# Binding a charged helical face of a DUF7344 protein

The target, a DUF7344 domain-containing protein from Natranaeroarchaeum, presents a mostly helical site where arginines, glutamates and histidines surround a small nonpolar patch. A binder must cover that patch while accommodating charges of both signs, since burying an unpaired charge is costly. All structures and binding effects described here are computed, and none has been measured.

Target sequence: MTTNTPSDSATAPPEELFGAVASEPRQVALRAIAATEDRPIELEHLAERVAGELHVGGATMTEAERVRIALHHNHLPKLEESGLIRYDEDGKTVDVAGNGLDRRVLELIEPTGMAD

Starting binder, an 87-residue minibinder: SERMVEKELIKIMKDFAEGKINSYQAANKIVSATLEAKKNLKSEKLKKIIYESEKIVFRGEDPPPDEKAEQEARERAKKFLKKVENQ

Predicted complex (target, then binder):
């Protein structure tokens, strides 16, 4: 085991959860989803928020579109496979999967990394 | 205008498949070529072409993937081009 994997995951296997949240864009996406009350969330809106977090001073339209494409094809499917979100690929909307964003997950995705 | 976007996408994918540009460069070109068209995209054929081109080129959150992943993506691009040209 070459990575630092939390051992106390109750909802998802620790290996799968760690892989899902190991990427900065995925962590930012999960935080944005957790902070949004109006659900389901449109992909375009989520992409604008994620791109804004990733780019100091704001994201250009091109940068937001790159984020949208990456979320659609890669990040959201991976987060869904891990049981954290539900992604309506055809409708391009995102929702939380059951208890997918529990306290354990929220602590893992805090901006300063893992809570210690 | 949509026909022009389709031609440009096919050229980008051909350049990628032939090794003239890498996946990061191809991704940037796809975004530039399609951004305006996506605002009022009508053609279902073009929607599918954009989707498949994006799927082949956008594979992650980080800098260009390793050489193995890049070569696999180029092979997918070659298959994509054969399918599009035969239609």
């Amino acid at each position: 085991m070459t990575t630092n994997t939390p051992s106390d995951s109750a909802t998802a296997p620790p290996e799968e959860l760690f892989g899902a949240v190991a990427s900065e864009p995925r962590q930012v996406a999960l935080r944005a989803i957790a902070a949004t009350e109006d659900r389901p969330i449109e992909l375009e809106h989520l992409a604008e928020r994620v791109a804004g977090e990733l780019h100091v001073g704001g994201a250009t339209m091109t940068e937001a579109e790159r984020v949208r494409i990456a979320l659609h094809h890669n990040h959201l499917p991976k987060l869904e496979e891990s049981g954290l979100i539900r992604y309506d690929e055809d409708g391009k909307t995102v929702d939380v999967a059951g208890n997918g964003l529990d306290r354990r997950v929220l602590e893992l995705i805090e901006p300063t990394g893992m809570a210690d | 205008s949509e026909r022009m976007v389709e031609k440009e996408l096919i050229k980008i994918m051909k350049d990628f498949a032939e090794g003239k540009i890498n996946s990061y460069q191809a991704a940037n070109k796809i975004v530039s070529a399609t951004l305006e068209a996506k605002k009022n995209l009508k053609s279902e054929k073009l929607k599918k072409i954009i989707y498949e081109s994006e799927k082949i080129v956008f594979r992650g959150e980080d800098p260009p993937p390793d050489e193995k992943a890049e070569q696999e993506a180029r092979e997918r691009a070659k298959k994509f081009l054969k399918k599009v040209e035969n239609q």

The binder meets the site with helices 2 and 3 and the following loop. Each trial mutates the baseline, the best binder so far, and is compared with it.

## Around target Arg66

Trial 1 makes Tyr24→Asp in helix 2, where the tyrosine rests against target Arg66. The mutation is computed to be favorable and enters the baseline. Asp24 forms a salt bridge with Arg66, so charge complementarity is the likely gain. Binder Leu35 also reaches target Met61, and binder Phe58 reaches target Ala70.

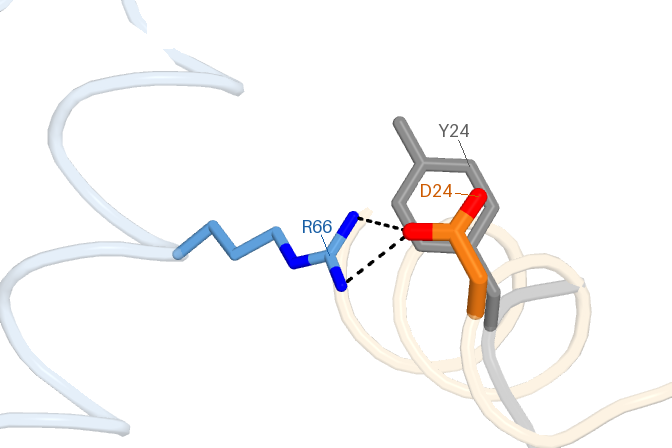
Tyr24→Asp beside target Arg66, with the old side chain gray, the new one orange and target residues blue. These views use one predicted model apiece and draw its polar contacts as dashes; the text counts only contacts that most of the models share.

In trial 2, Phe58→Leu replaces a helix 3 ring covering target Arg66, Ile69 and Ala70. The computed effect is neutral, and Phe58 stays. Leucine keeps the first two contacts, while new hydrogen bonds from binder Arg59 to target Asn74 and from the binder's Gly60 backbone to target His75 may offset losing Ala70.

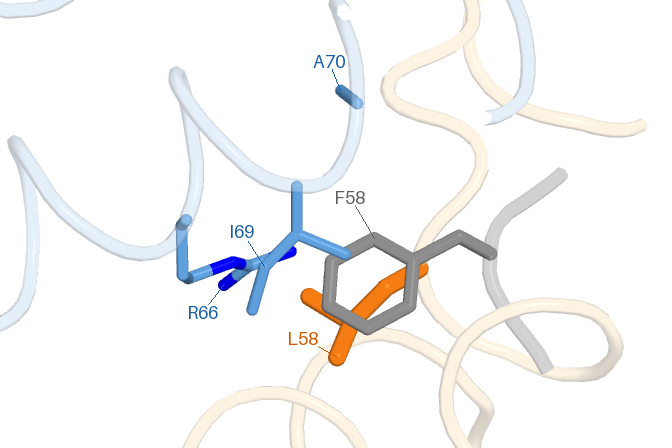
Phe58→Leu with target Arg66, Ile69 and Ala70.

Trial 3, Asn28→Gln + Phe58→Met, changes that ring along with a helix 2 residue hydrogen-bonded to target Arg66. The pair is computed to be strongly unfavorable. Gln28 only grazes target Thr62 and Arg66, Met58 retains just Ile69, and helix 3 loses contacts with target His73 and Glu89. Either mutation could be responsible.

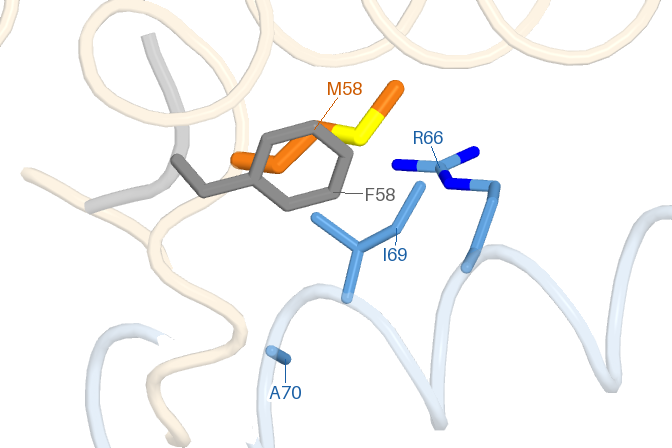
Phe58→Met with target Arg66, Ile69 and Ala70.

## Opposite target Ile69 and His73

Trial 4 is Asp24→Asn + Glu54→Asp. Besides the salt bridge at 24, it alters a helix 3 glutamate that touches target Ile69, hydrogen-bonds to His73 and sits near the like-charged Glu65. The computed result is very unfavorable. Asn24 offers Arg66 only a hydrogen bond, and Asp54 touches only Ile69; this trial cannot separate the two losses.

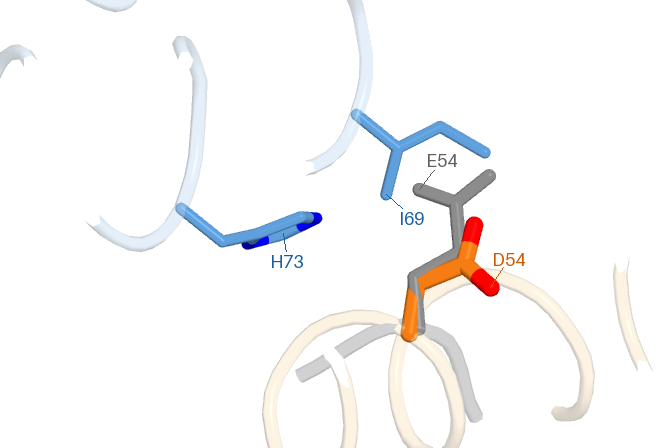
Glu54→Asp with target Ile69 and His73.

Glu54→Pro, in trial 5, replaces the same glutamate alone. It is computed to be highly unfavorable, and no reliable binding pose emerges. Proline lacks a backbone NH and probably distorts helix 3.

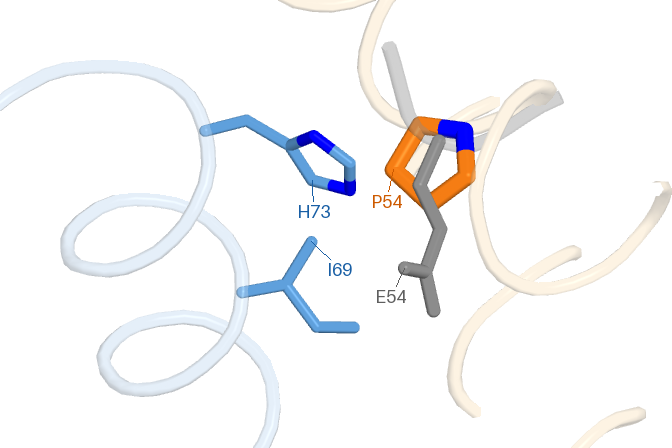
Glu54→Pro overlaid on the baseline pose, with target Ile69 and His73.

## Position 27, helix 3 and the loop

Trial 6 introduces Ala27→Asp in helix 2, where alanine just brushes target Arg66. By computation, this is strongly unfavorable, even though Asp27 forms a salt bridge with Arg66. The contacts do not explain the loss; crowding or repulsion from binder Asp24 might.

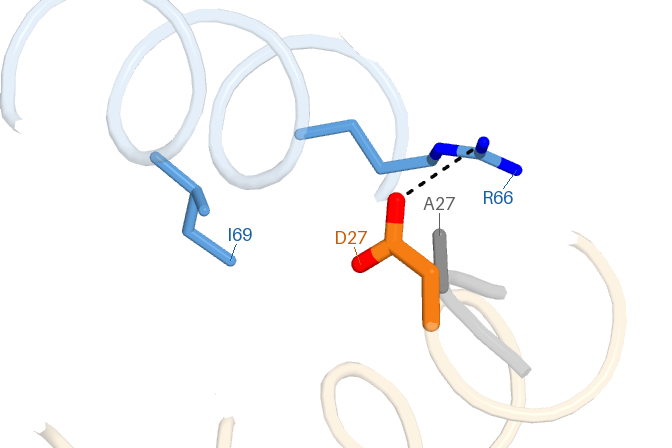
Ala27→Asp with target Arg66 and Ile69.

Trial 7, Phe58→Tyr + Asp62→Trp, changes the ring over target Arg66, Ile69 and Ala70 and a loop residue skimming target Lys78. Together they are computed to be very unfavorable. Tyr58 contacts target Ala70 and Asn74 but leaves Arg66 and Ile69, while Trp62 meets target Ser23. The displaced ring or the lost negative charge could be at fault.

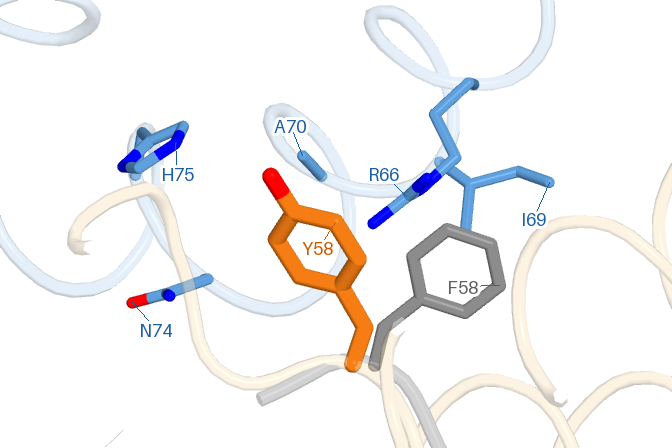
Phe58→Tyr with target Arg66, Ile69, Ala70, Asn74 and His75.

In trial 8, Tyr51→Gln + Gly60→His replaces a helix 3 tyrosine that leans on target His73 and hydrogen-bonds to Glu89, plus a loop glycine grazing target Asn74. The pair is computed to be neutral and is not kept. Gln51 hardly reaches His73, but a backbone hydrogen bond from His60 to Asn74 may compensate.

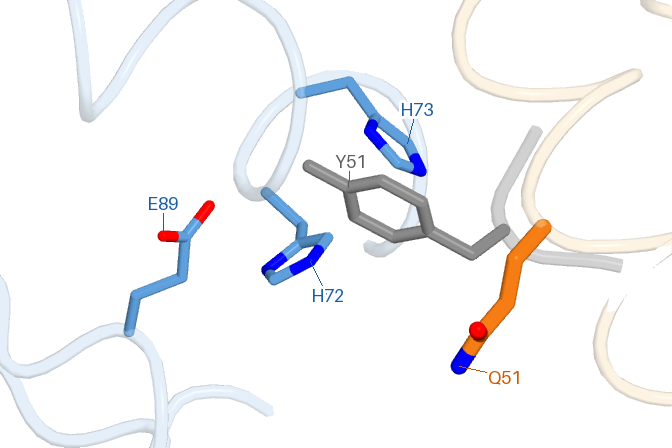
Tyr51→Gln with target His72, His73 and Glu89.

Trial 9, Tyr51→Val + Glu54→Met, changes two binder residues that contact target His73. The computed effect is severely unfavorable, with no dependable pose. Both replacements remove polar groups, which may suit this histidine-rich stretch poorly, though neither is tested alone.

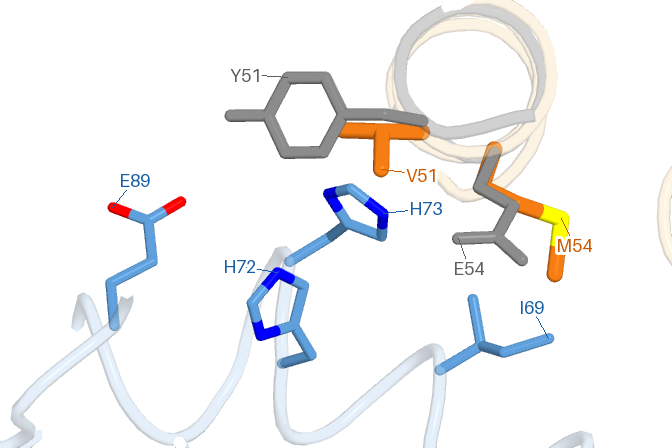
Tyr51→Val + Glu54→Met overlaid on the baseline pose, with target Ile69, His72, His73 and Glu89.

Trial 10 combines Ala27→Asn + Phe58→Tyr, at the alanine brushing target Arg66 and the ring lying against it. This is computed to be strongly unfavorable. Asn27 only skims Arg66 and Ile69, and Tyr58 touches target Ile69, Ala70 and Asn74. Binder Tyr51 gains target His72, but both Tyr58 and binder Val31 lose Arg66, suggesting that poorer packing around the arginine matters.

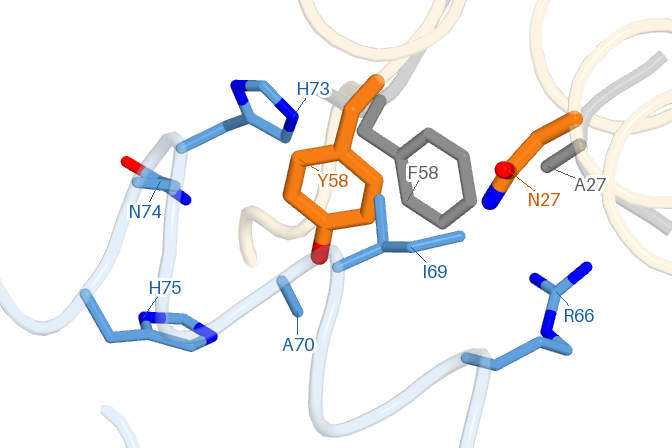
Ala27→Asn + Phe58→Tyr with target Arg66, Ile69, Ala70 and His73 through His75.

Trial 11, Glu54→Asp + Arg59→Gln, shortens the acid contacting target Ile69 and His73 and neutralizes an arginine that grazes target Asn74. The pair is computed to be favorable and joins the baseline. Asp54 touches only Ile69, Gln59 remains marginal, and binder Tyr51 loses its hydrogen bond to target Glu89. Less repulsion could explain the gain, either from target Glu65 at position 54 or from the target's basic residues at 59. That Asp54 is tolerated here casts suspicion on Asn24 in trial 4.

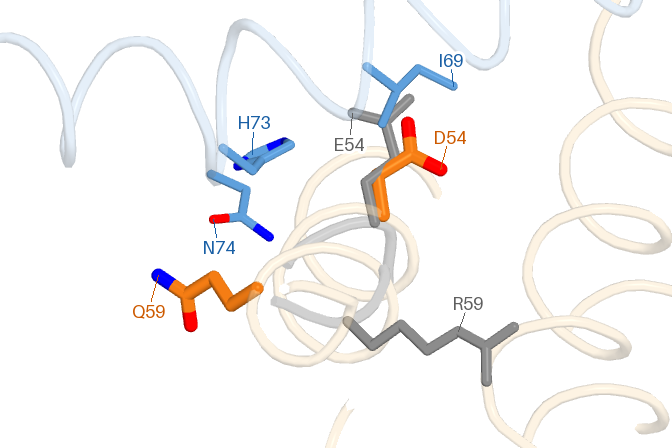
Glu54→Asp + Arg59→Gln with target Ile69, His73 and Asn74.

## The face of helix 2

Trial 12 is Asn28→Arg + Val31→Arg. The asparagine hydrogen-bonds to target Arg66, and the valine nestles against target Thr62, Glu65 and Arg66. The outcome is computed to be highly unfavorable, and the binder finds no convincing pose. Bulky positive side chains probably crowd and repel Arg66.

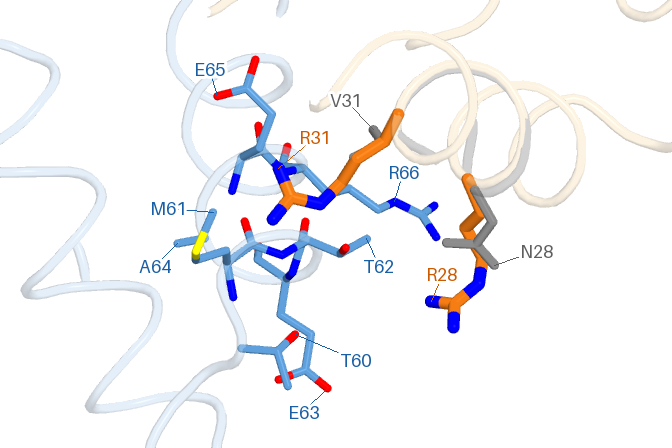
Asn28→Arg + Val31→Arg overlaid on the baseline pose, with target Thr60 through Arg66.

In trial 13, Ala27→Glu + Lys55→Ile changes the alanine beside target Arg66 and a helix 3 lysine lying against target His73. Computation rates the pair very unfavorable, leaving the pose uncertain. A larger residue at 27 fits the earlier losses, but Ile55 may contribute.

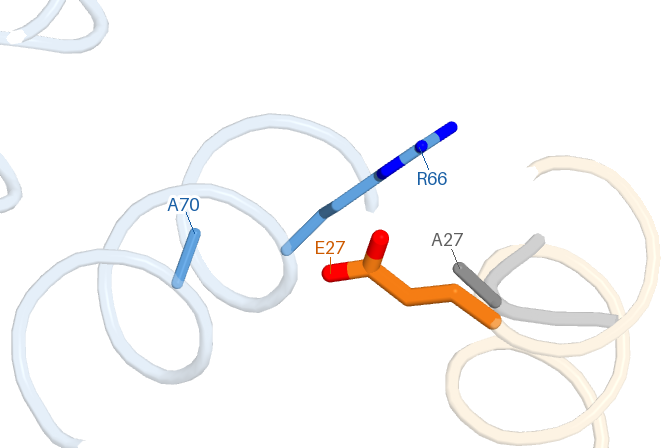
Ala27→Glu overlaid on the baseline pose, with target Arg66 and Ala70.

Asp24→Glu, in trial 14, lengthens the acid salt-bridged to target Arg66. The mutation is computed to make little difference, so Asp24 remains. Glu24 scarcely contacts Arg66, while the backbone of binder Glu61 gains a hydrogen bond to target Asn74. Negative charge near the arginine may matter more than an exact salt bridge.

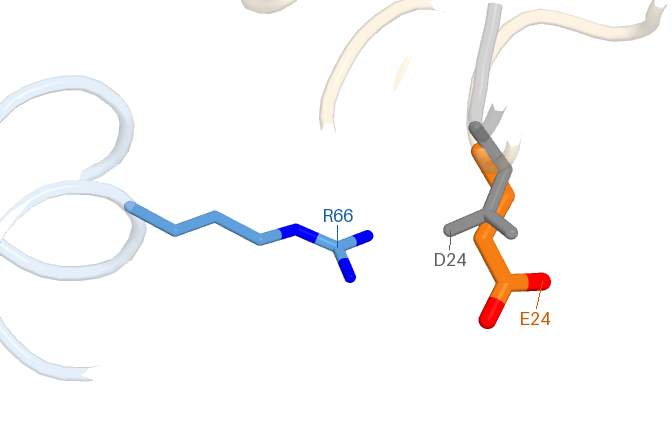
Asp24→Glu with target Arg66.

Trial 15 makes Ala27→Trp, again at the light contact with target Arg66. It is computed to be strongly unfavorable and yields no trustworthy pose. Acidic, amide and aromatic replacements have all fared badly here, which suggests a lack of room.

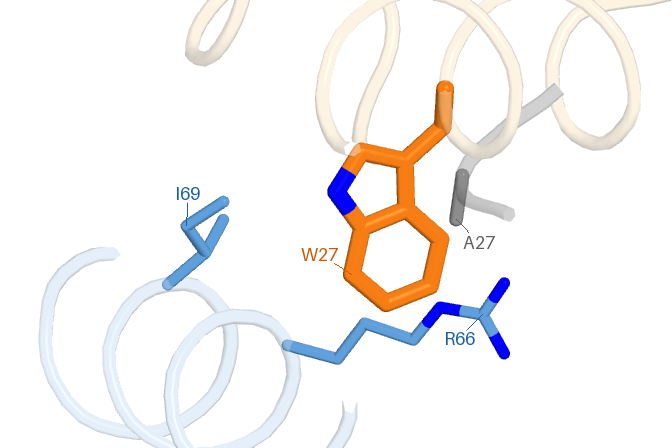
Ala27→Trp overlaid on the baseline pose, with target Arg66 and Ile69.

## The loop and the helix contacts

Trial 16, Glu61→Gly + Pro65→Glu, changes two binder loop residues: the glutamate grazes target Asn74, and the proline has no persistent target contact. The pair is computed to be favorable and is carried forward. Neither new residue contacts the target consistently, although binder Tyr51 gains a hydrogen bond to target His72. The effect seems indirect, perhaps through a more flexible loop.

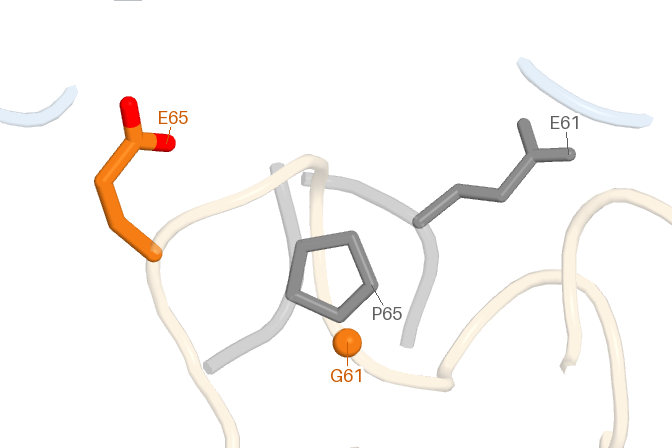
Binder mutations Glu61→Gly + Pro65→Glu, with the old binder overlaid on the new pose and no target residue near enough to draw.

Trial 17, Asn28→Asp + Lys55→Asp, replaces a hydrogen-bond partner of target Arg66 and the lysine against target His73. The computed effect is unfavorable. Asp28 forms a salt bridge with Arg66, Asp55 hydrogen-bonds to His73, and binder Asp54 also reaches His73. However, binder Ala27 loses Arg66 and binder Leu35 loses target Met61. Clustered acids may repel one another and loosen the packing.

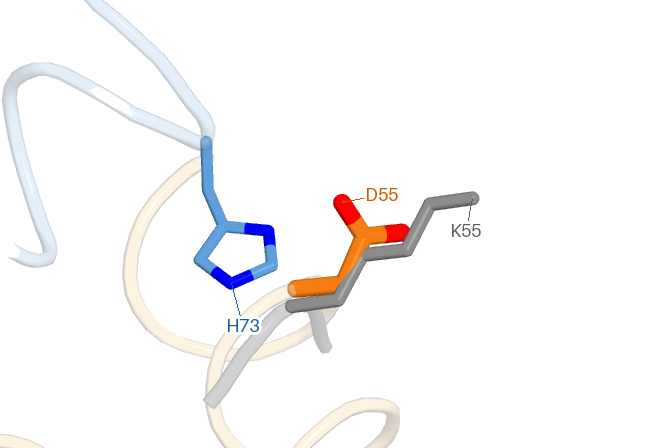
Lys55→Asp with target His73.

## What the site wants

The best design comes from trial 16 and carries Tyr24→Asp + Glu54→Asp + Arg59→Gln + Glu61→Gly + Pro65→Glu. It is computed to be far more favorable than the start, with a confidently predicted interface.

Final binder: SERMVEKELIKIMKDFAEGKINSDQAANKIVSATLEAKKNLKSEKLKKIIYESDKIVFQGGDPPEDEKAEQEARERAKKFLKKVENQ

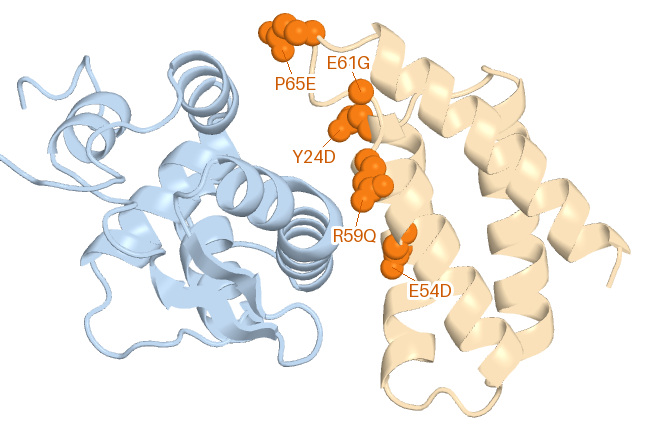
The final complex, with the target pale blue, the binder pale orange and side chains that differ from the start as orange spheres.

The predictions favor enclosing target Arg66 with an acid at binder position 24, a small alanine at 27, a neutral asparagine at 28, and nonpolar side chains at 31 and 58. Phenylalanine at 58 also covers target Ile69 and Ala70, and leucine does about as well.

Around this center, binder Asp54 rests on target Ile69, Tyr51 and Lys55 meet His73, and Leu35 covers Met61 and Glu65. Binder Lys38 pairs with target Glu65, and binder Asp62 with target Arg26 and Lys78. The favored design also has glutamine at 59, glycine at 61 and glutamate at 65, each tested only in a pair.

The predictions argue against larger residues at 27 and proline at 54. Less certainly, because the mutations came paired, they disfavor tyrosine at 58, arginines at 28 and 31, and nonpolar residues at both 51 and 54. Further acids facing Arg66 also fare poorly, even when they form a salt bridge.